# Side-Chain Recognition of DsrC by an Antibody Fv

The target is the sulfur relay protein DsrC from sulfur-oxidizing symbionts.

Target sequence: MGITQLKQATAFIAVEVDEEGFLEDFNNWSESFADAIALDHGLTLDYEKLQLVGRMREAYVRNGSIISLRKMCRENEIDKKRIQHLFGSCLLLWRLSGLPYPGEEARSYLS

Starting Fv, numbered sequentially along each chain: VH: EVQLVESGGGLVQPGGSLRLSCAASGFTFSNYYMHWVRQAPGKGLEWVARIVVSDGYTRYADSVKGRFTISADTSKNTAYLQMNSLRAEDTAVYYCSRTDREFPGADEVWGQGTLVTVSS VL: DIQMTQSPSSLSASVGDRVTITCRASQDIWYFLAWYQQKPGKAPKLLIYSASTLQSGVPSRFSGSRSGTDFTLTISSLQPEDFATYYCQQNDIIHSTFGQGTKVEIK

Structure prediction before any mutation:
Amino acid sequence: MGITQLKQATAFIAVEVDEEGFLEDFNNWSESFADAIALDHGLTLDYEKLQLVGRMREAYVRNGSIISLRKMCRENEIDKKRIQHLFGSCLLLWRLSGLPYPGEEARSYLS
Amino acid sequence: EVQLVESGGGLVQPGGSLRLSCAASGFTFSNYYMHWVRQAPGKGLEWVARIVVSDGYTRYADSVKGRFTISADTSKNTAYLQMNSLRAEDTAVYYCSRTDREFPGADEVWGQGTLVTVSS
Amino acid sequence: DIQMTQSPSSLSASVGDRVTITCRASQDIWYFLAWYQQKPGKAPKLLIYSASTLQSGVPSRFSGSRSGTDFTLTISSLQPEDFATYYCQQNDIIHSTFGQGTKVEIK
């Protein structure tokens, strides 16, 4: 368990992440966290991207657990190609959403 | 000066088609989301369709999916709504609007609306 | 599928009254909610976006608030020009839903 500082334009954000950079506590998520992760990946969070992050987080809360990408896409009328276009990978959407480490098999599938 | 001007409304019989235009001026069209919203006489507002102008990605309300197509032509700064297989319940004033990709609402603009009447 | 339940459907009020209109979302939509005013024969006018941010040029008597999935538009002291129909909108670029509307009439 470690604390990682994420750079923003004018300040660092101290957040607790695991060895792979996934957020340790789901409730410590913030838009600043998501922006910092996006910036580190050369991505700007526009309104559509931020709404997808929000929908992912809401789905996690509603189900009380991680849901499959297929179910998330079905519930939000999104296809995987759109996610890949916007984020480059489904895994980045997962990281931006502050979801916990998905496990090695799921991580490979999300990549 | 930022403006949106809708045109193309009119009277059409059920089963017919119309193409609405939303001519944009005073801004860089590709930096925005464009929407169509309609309002049937005496009724509330209903979102119809949206396009991400920069990459052409579209979304539709269930009530029009498969019958209406939103599109954009950046060379003409114009969004379109192609309406096919029109029904009486499609009778409404149709508005176009834009929203900013990063700060939706802060820079929102609406047109004046164009009336579509679907009647025999 | 996100539903927006707006209440009341209509209300009568006098100039100077405090008016409160409520929208409830069927699931968490964060702050992605807008409030609109519409007068007969006119396009909707944006009042509030992001749940509580006042649009430029809108009088400060208008305010918006959020508590979980409950959203409130408040007019602190109703003016003659405020008699209109008001709509909330789940302002979602992926899919959008308007509330049914609230007509504010002169008492």
């Amino acid at each position: 368990m470690g604390i990682t500082q994420l750079k923003q334009a004018t300040a660092f954000i101290a957040v607790e992440v695991d060895e792979e950079g996934f957020l340790e506590d789901f409730n410590n998520w913030s838009e600043s966290f998501a922006d910092a992760i996006a910036l580190d990946h050369g991505l700007t969070l526009d309104y559509e991207k931020l709404q997808l992050v929000g929908r992912m987080r809401e789905a996690y809360v509603r189900n009380g657990s991680i849901i499959s990408l297929r179910k998330m896409c079905r519930e939000n009328e999104i296809d995987k190609k759109r996610i890949q276009h916007l984020f480059g990978s489904c895994l980045l959407l997962w990281r931006l959403s502050g979801l916990p480490y998905p496990g090695e098999e799921a991580r490979s599938y999300l990549s | 000066e930022v403006q949106l001007v809708e045109s193309g409304g009119g009277l059409v019989q059920p089963g017919g088609s119309l193409r609405l235009s939303c001519a944009a001026s005073g801004f860089t069209f590709s930096n925005y989301y464009m929407h169509w919203v309609r309002q049937a006489p005496g009724k509330g507002l209903e979102w119809v369709a949206r396009i991400v102008v920069s990459d052409g990605y579209t979304r539709y309300a269930d009530s029009v999916k498969g019958r209406f197509t939103i599109s954009a032509d950046t060379s003409k700064n114009t969004a379109y709504l192609q309406m096919n297989s029109l029904r009486a319940e499609d009778t409404a004033v149709y508005y176009c609007s834009r929203t900013d990709r990063e700060f939706p609402g802060a820079d929102e603009v609406w047109g004046q609306g164009t009336l579509v009447t679907v009647s025999s | 599928d996100i539903q927006m339940t707006q209440s009341p459907s209509s209300l009568s009020a006098s100039v100077g009254d405090r008016v409160t209109i409520t929208c409830r979302a069927s699931q968490d939509i964060w702050y992605f909610l807008a409030w609109y005013q519409q007068k007969p024969g006119k396009a909707p006018k944006l009042l509030i976006y992001s749940a509580s941010t006042l649009q430029s040029g809108v009088p400060s008597r208008f305010s918006g608030s959020r508590s979980g999935t409950d959203f409130t538009l408040t007019i602190s002291s109703l003016q003659p020009e405020d008699f209109a129909t008001y709509y909330c909108q789940q302002n979602d670029i992926i899919h959008s839903t308007f509330g049914q509307g609230t007509k504010v009439e002169i008492k």

All structures here were modelled, and every effect on binding is a prediction rather than a measurement.

## 1. Heavy-chain Arg101Asn and light-chain Ile93Leu

This mutant performed about as well in silico as the starting design, which remained the incumbent. In CDR-H3, Asn101 replaced a salt bridge to target Asp46 with a hydrogen bond and kept the backbone pairing with target Tyr47. In CDR-L3, Leu93 added packing against Tyr47, while heavy-chain Tyr33 lost its hold there. Gains and losses may have cancelled.

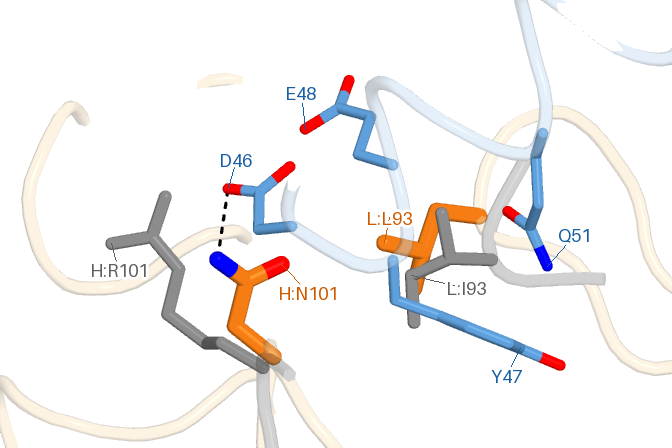
Heavy-chain Arg101Asn and light-chain Ile93Leu, with old side chains gray, new ones orange, and target Asp46, Tyr47, Glu48 and Gln51 blue. These views use one predicted model apiece and draw its polar contacts as dashes; a bond that most other predictions lack is treated as absent in the text.

## 2. Heavy-chain Arg59Lys

Predicted binding was essentially unchanged, and the incumbent stayed. In CDR-H2, lysine preserved arginine's hydrogen bond to the backbone of target Glu77 but gave up the packing and salt bridge, suggesting that these mattered little.

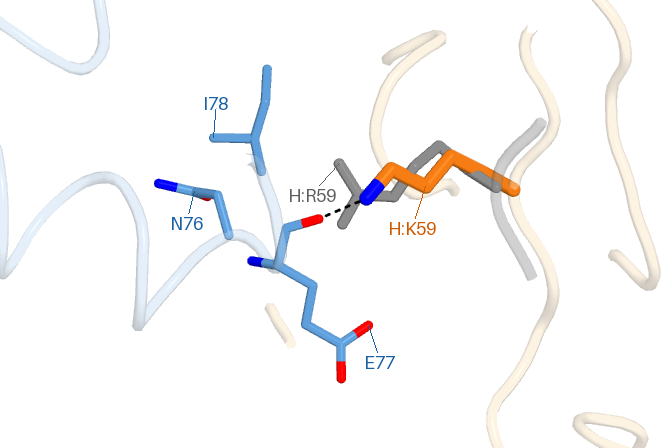
Heavy-chain Arg59Lys beside target Asn76, Glu77 and Ile78.

## 3. Heavy-chain Tyr33Glu and Arg101Tyr

The mutant greatly underperformed the incumbent in silico and was discarded. It could not be placed reliably on the target. Tyr33, in CDR-H1, had rested against target Tyr47 and hydrogen-bonded to the Glu48 backbone. Adding a carboxylate while removing Arg101's positive charge plausibly suited this acidic patch poorly.

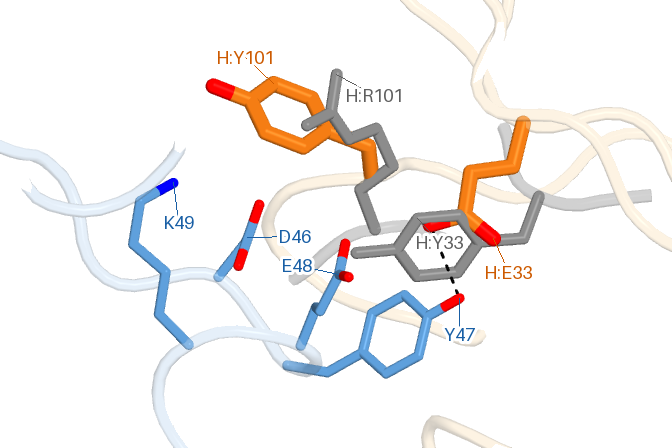
Heavy-chain Tyr33Glu and Arg101Tyr near target Asp46, Tyr47, Glu48 and Lys49.

## 4. Heavy-chain Tyr33Trp and Asp55Thr

This pair was predicted to bind far worse, leaving the incumbent in place. No dependable binding geometry emerged. Tryptophan lacks Tyr33's hydroxyl, and threonine cannot reproduce the salt bridge from Asp55, in CDR-H2, to target Arg82. Either change could have been responsible.

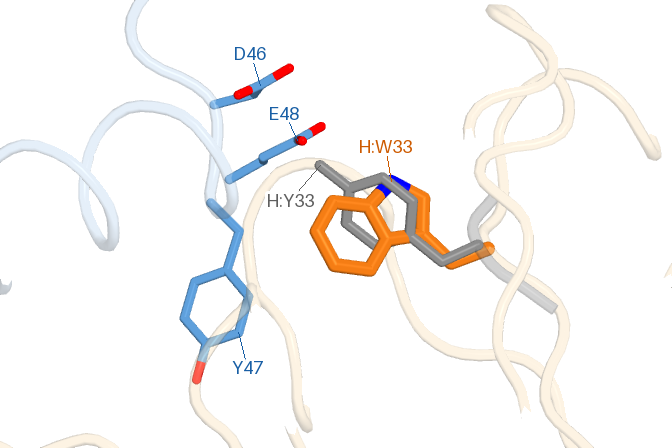
Heavy-chain Tyr33Trp, laid onto the earlier pose, with target Asp46, Tyr47 and Glu48.

## 5. Heavy-chain Phe103Lys

The substitution was computed to be favorable, and the mutant became the incumbent. Neither side chain at this CDR-H3 position touched the target consistently, so the contacts did not explain the gain.

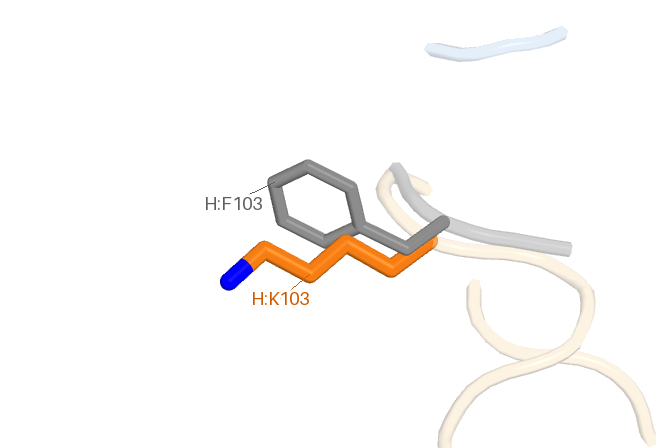
Heavy-chain Phe103Lys, with no target residue close enough to be drawn.

## 6. Heavy-chain Asp55Gln and light-chain Tyr31His

These mutations were predicted to destabilize the complex severely and were dropped. The binder's placement became uncertain. Asp55 had engaged target Arg82 and His85, while Tyr31, in CDR-L1, had lain against target Glu31 and hydrogen-bonded to it. Neutral glutamine and shorter histidine may have weakened separate anchors at once.

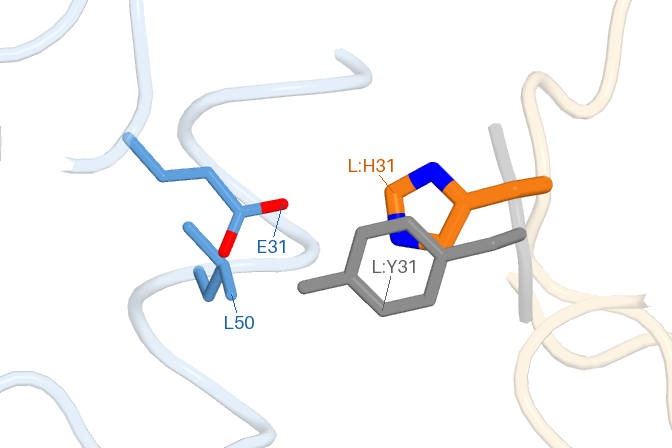
Light-chain Tyr31His, laid onto the earlier pose, with target Glu31 and Leu50.

## 7. Heavy-chain Arg101His and light-chain Asn91Asp

The modelled interface improved, and both mutations were carried forward. His101 surrendered the salt bridge to target Asp46 but retained the backbone pairing with Tyr47. Asp91, in CDR-L3, kept a backbone hydrogen bond to target Gln51 and lost the one to Tyr47. These losses did not account for the improvement, though they again suggested that the salt bridge was dispensable.

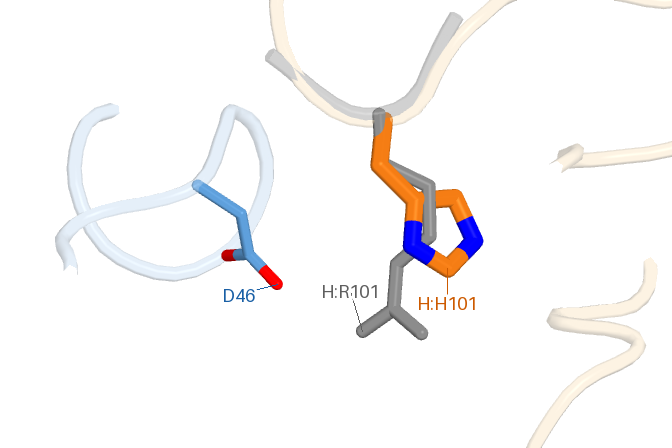
Heavy-chain Arg101His beside target Asp46.

## 8. Light-chain Ile93Ser

Serine was computed to be strongly unfavorable, so the incumbent stood. Ile93 had packed against target Glu48 and bonded through its backbone to Gln51. Ser93 contacted Gln51 and Leu52 instead, and neighboring light-chain Ile94 lost touch with Leu52. In this version of the loop, a small polar residue apparently could not replace the lost packing.

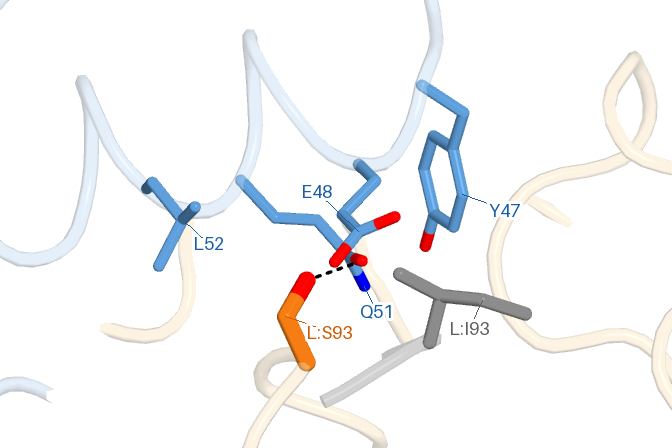
Light-chain Ile93Ser among target Tyr47, Glu48, Gln51 and Leu52.

## 9. Heavy-chain Asp107Phe and light-chain Tyr31Arg

The modelled interface deteriorated sharply, and neither mutation was kept. Arg31 formed a salt bridge with target Glu31 in place of tyrosine's hydrogen bond and packing, while heavy-chain His101 lost its backbone pairing with target Tyr47. Position 107, in CDR-H3, made no lasting target contact in either form, but could have affected the loop's shape. A new ion pair was no guarantee of improvement.

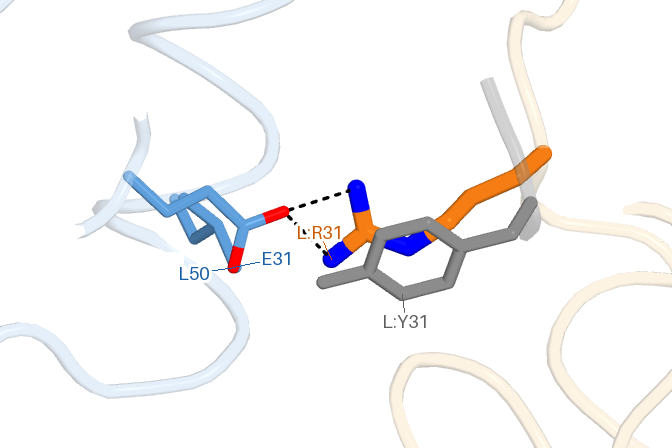
Light-chain Tyr31Arg with target Glu31 and Leu50.

## 10. Light-chain Phe32Leu and Asp91Thr

Predicted to bind much worse, this mutant did not displace the incumbent. The Phe32 ring in CDR-L1 had spanned target Tyr47, Leu50 and Gln51, whereas leucine reached only Gln51. Thr91 added packing and a backbone hydrogen bond to Tyr47, but the binder shifted. Lost aromatic coverage was a plausible, though unisolated, cause.

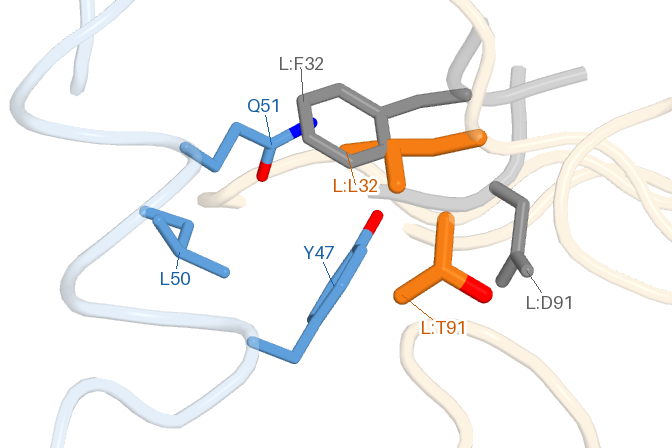
Light-chain Phe32Leu and Asp91Thr against target Tyr47, Leu50 and Gln51.

## 11. Heavy-chain Tyr33Glu and light-chain Ile94Pro

The pair underperformed by a wide margin in silico and was set aside. No convincing pose was found. Tyr33 only grazed target Asp46, Tyr47 and Glu48 in the incumbent, but glutamate there risked repulsion. Proline may also have distorted CDR-L3, where Ile94 had covered target Gln51, Leu52 and Arg55.

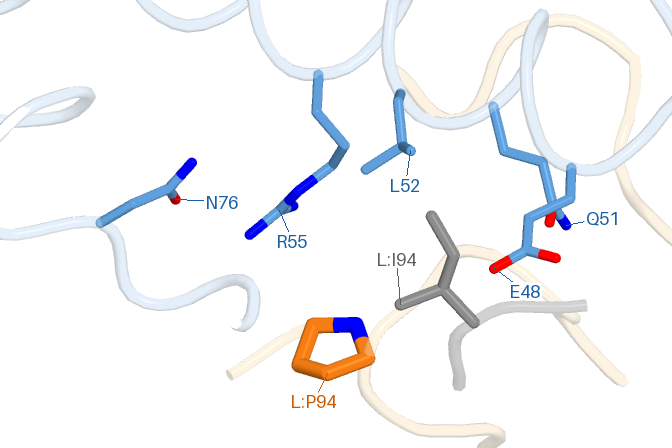
Light-chain Ile94Pro near target Glu48, Gln51, Leu52, Arg55 and Asn76.

## 12. Light-chain Asp92Phe and Ile93Ser

Together these mutations were predicted to stabilize the complex, giving a new incumbent. Asp92 had formed a salt bridge with target Arg55. Phe92 instead lay across the helix at Gly54, Arg55 and Glu58 and bonded to Arg55 through its backbone, while Ser93 merely brushed that residue.

Because Ile93Ser alone had fared badly against the same incumbent, Asp92Phe made the difference. Glycine's lack of a side chain probably left room for the ring, whose packing may have made bulk at position 93 unnecessary.

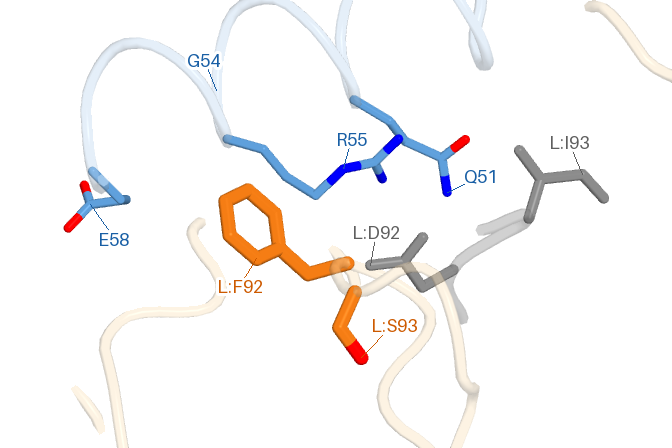
Light-chain Asp92Phe and Ile93Ser, with the old binder laid onto the new pose, beside target Gln51, Gly54, Arg55 and Glu58.

## 13. Heavy-chain Tyr57Ile and light-chain Trp30Val

The combination was computed to be highly unfavorable and was rejected. Trp30, in CDR-L1, had covered target Trp29, Gly54, Arg57 and Glu58; valine touched Trp29, Glu31 and Leu50. In CDR-H2, Ile57 lost tyrosine's packing on target Arg82 and its hydrogen bond to the Glu77 backbone. The binder moved, and heavy-chain Asp55 lost its salt bridge, consistent with the rings having helped to position it.

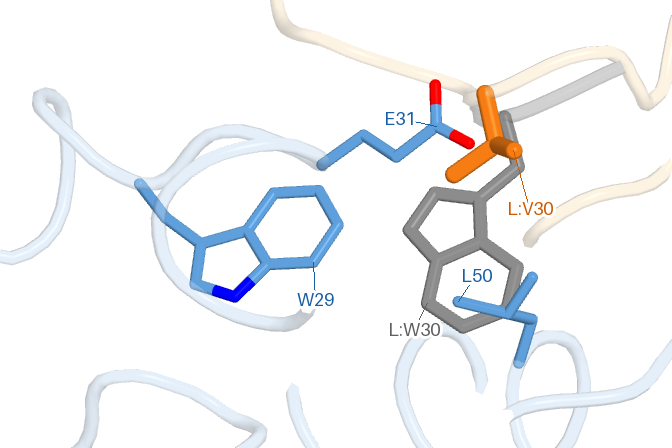
Light-chain Trp30Val, with the old binder laid onto the new pose, near target Trp29, Glu31 and Leu50.

## 14. Heavy-chain Val52Thr and Gly105Ser

This mutant outperformed the incumbent in silico and replaced it. Thr52, in CDR-H2, stayed at the margin, near target Glu48 and Arg82. Ser105, in CDR-H3, packed against target Tyr47 as heavy-chain Pro104 withdrew. Heavy-chain Tyr33 regained its contacts with Tyr47 and the Glu48 backbone, and heavy-chain Arg50 hydrogen-bonded to target Gln51. The gain may have reflected better seating of these neighbors.

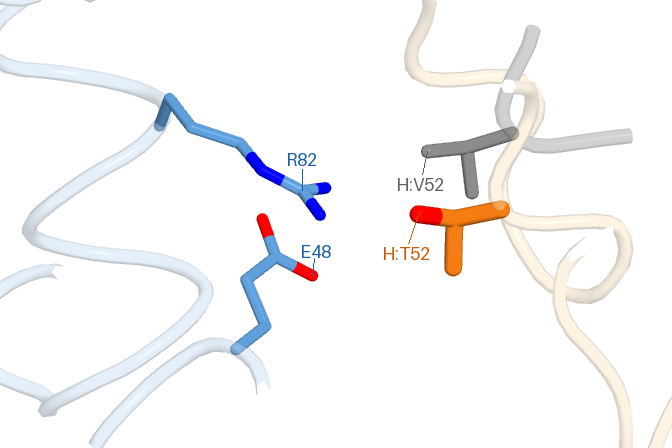
Heavy-chain Val52Thr near target Glu48 and Arg82.

## 15. Heavy-chain Tyr57Asn and Ser105Ile

Binding was predicted to be worse, and the incumbent was retained. Asn57 scarcely reached target Glu77 and lost the packing against Arg82. Despite its bulk, Ile105 only skimmed target Tyr47. The contacts just gained by heavy-chain Tyr33 and Arg50 disappeared, suggesting a looser fit that could have arisen from either mutation.

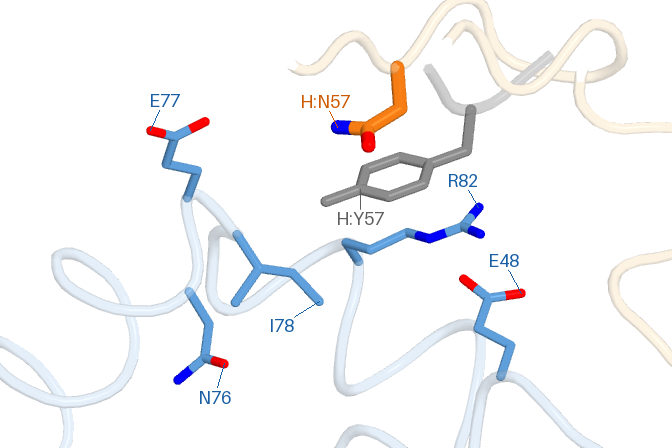
Heavy-chain Tyr57Asn beside target Glu48, Asn76, Glu77, Ile78 and Arg82.

## What the predictions favor for DsrC

The best design was mutant 14, which had a confidently modelled interface and was predicted to bind far better than the starting Fv. It carried heavy-chain Val52Thr, Arg101His, Phe103Lys and Gly105Ser, with light-chain Asn91Asp, Asp92Phe and Ile93Ser.

Its sequence: VH: EVQLVESGGGLVQPGGSLRLSCAASGFTFSNYYMHWVRQAPGKGLEWVARITVSDGYTRYADSVKGRFTISADTSKNTAYLQMNSLRAEDTAVYYCSRTDHEKPSADEVWGQGTLVTVSS VL: DIQMTQSPSSLSASVGDRVTITCRASQDIWYFLAWYQQKPGKAPKLLIYSASTLQSGVPSRFSGSRSGTDFTLTISSLQPEDFATYYCQQDFSIHSTFGQGTKVEIK

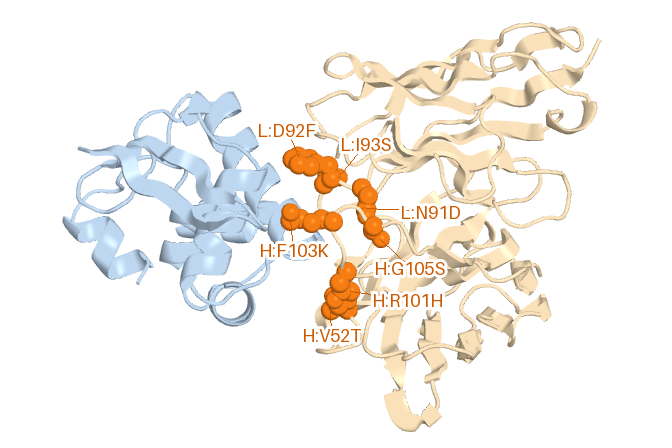
The final complex, with the target pale blue, the binder pale orange and side chains that differ from the start as orange spheres.

The predictions favored aromatic coverage of the target helix from Tyr47 to Glu58, supplied by light-chain Trp30, Phe32 and Phe92. Target Tyr47 was a hub, met also by heavy-chain Tyr33, the His101 backbone and the small Ser105, and by light-chain Asp91.

Around this core, the models favored tyrosine at light-chain 31 for target Glu31, and aspartate and tyrosine at heavy-chain 55 and 57 for target Arg82, His85 and Glu77. Heavy-chain Lys103, initially without steady partners, formed salt bridges with target Glu31 and Asp35 in the final model. Ion pairs from heavy-chain 59 and 101 and light-chain 92 appeared expendable.

The changes to avoid were shrinking the contact aromatics, neutralizing heavy-chain Asp55, placing glutamate at heavy-chain 33, and introducing light-chain Ser93 without Phe92. Except for the serine, these warnings came from paired mutations, so the blame assigned to each position remains an inference.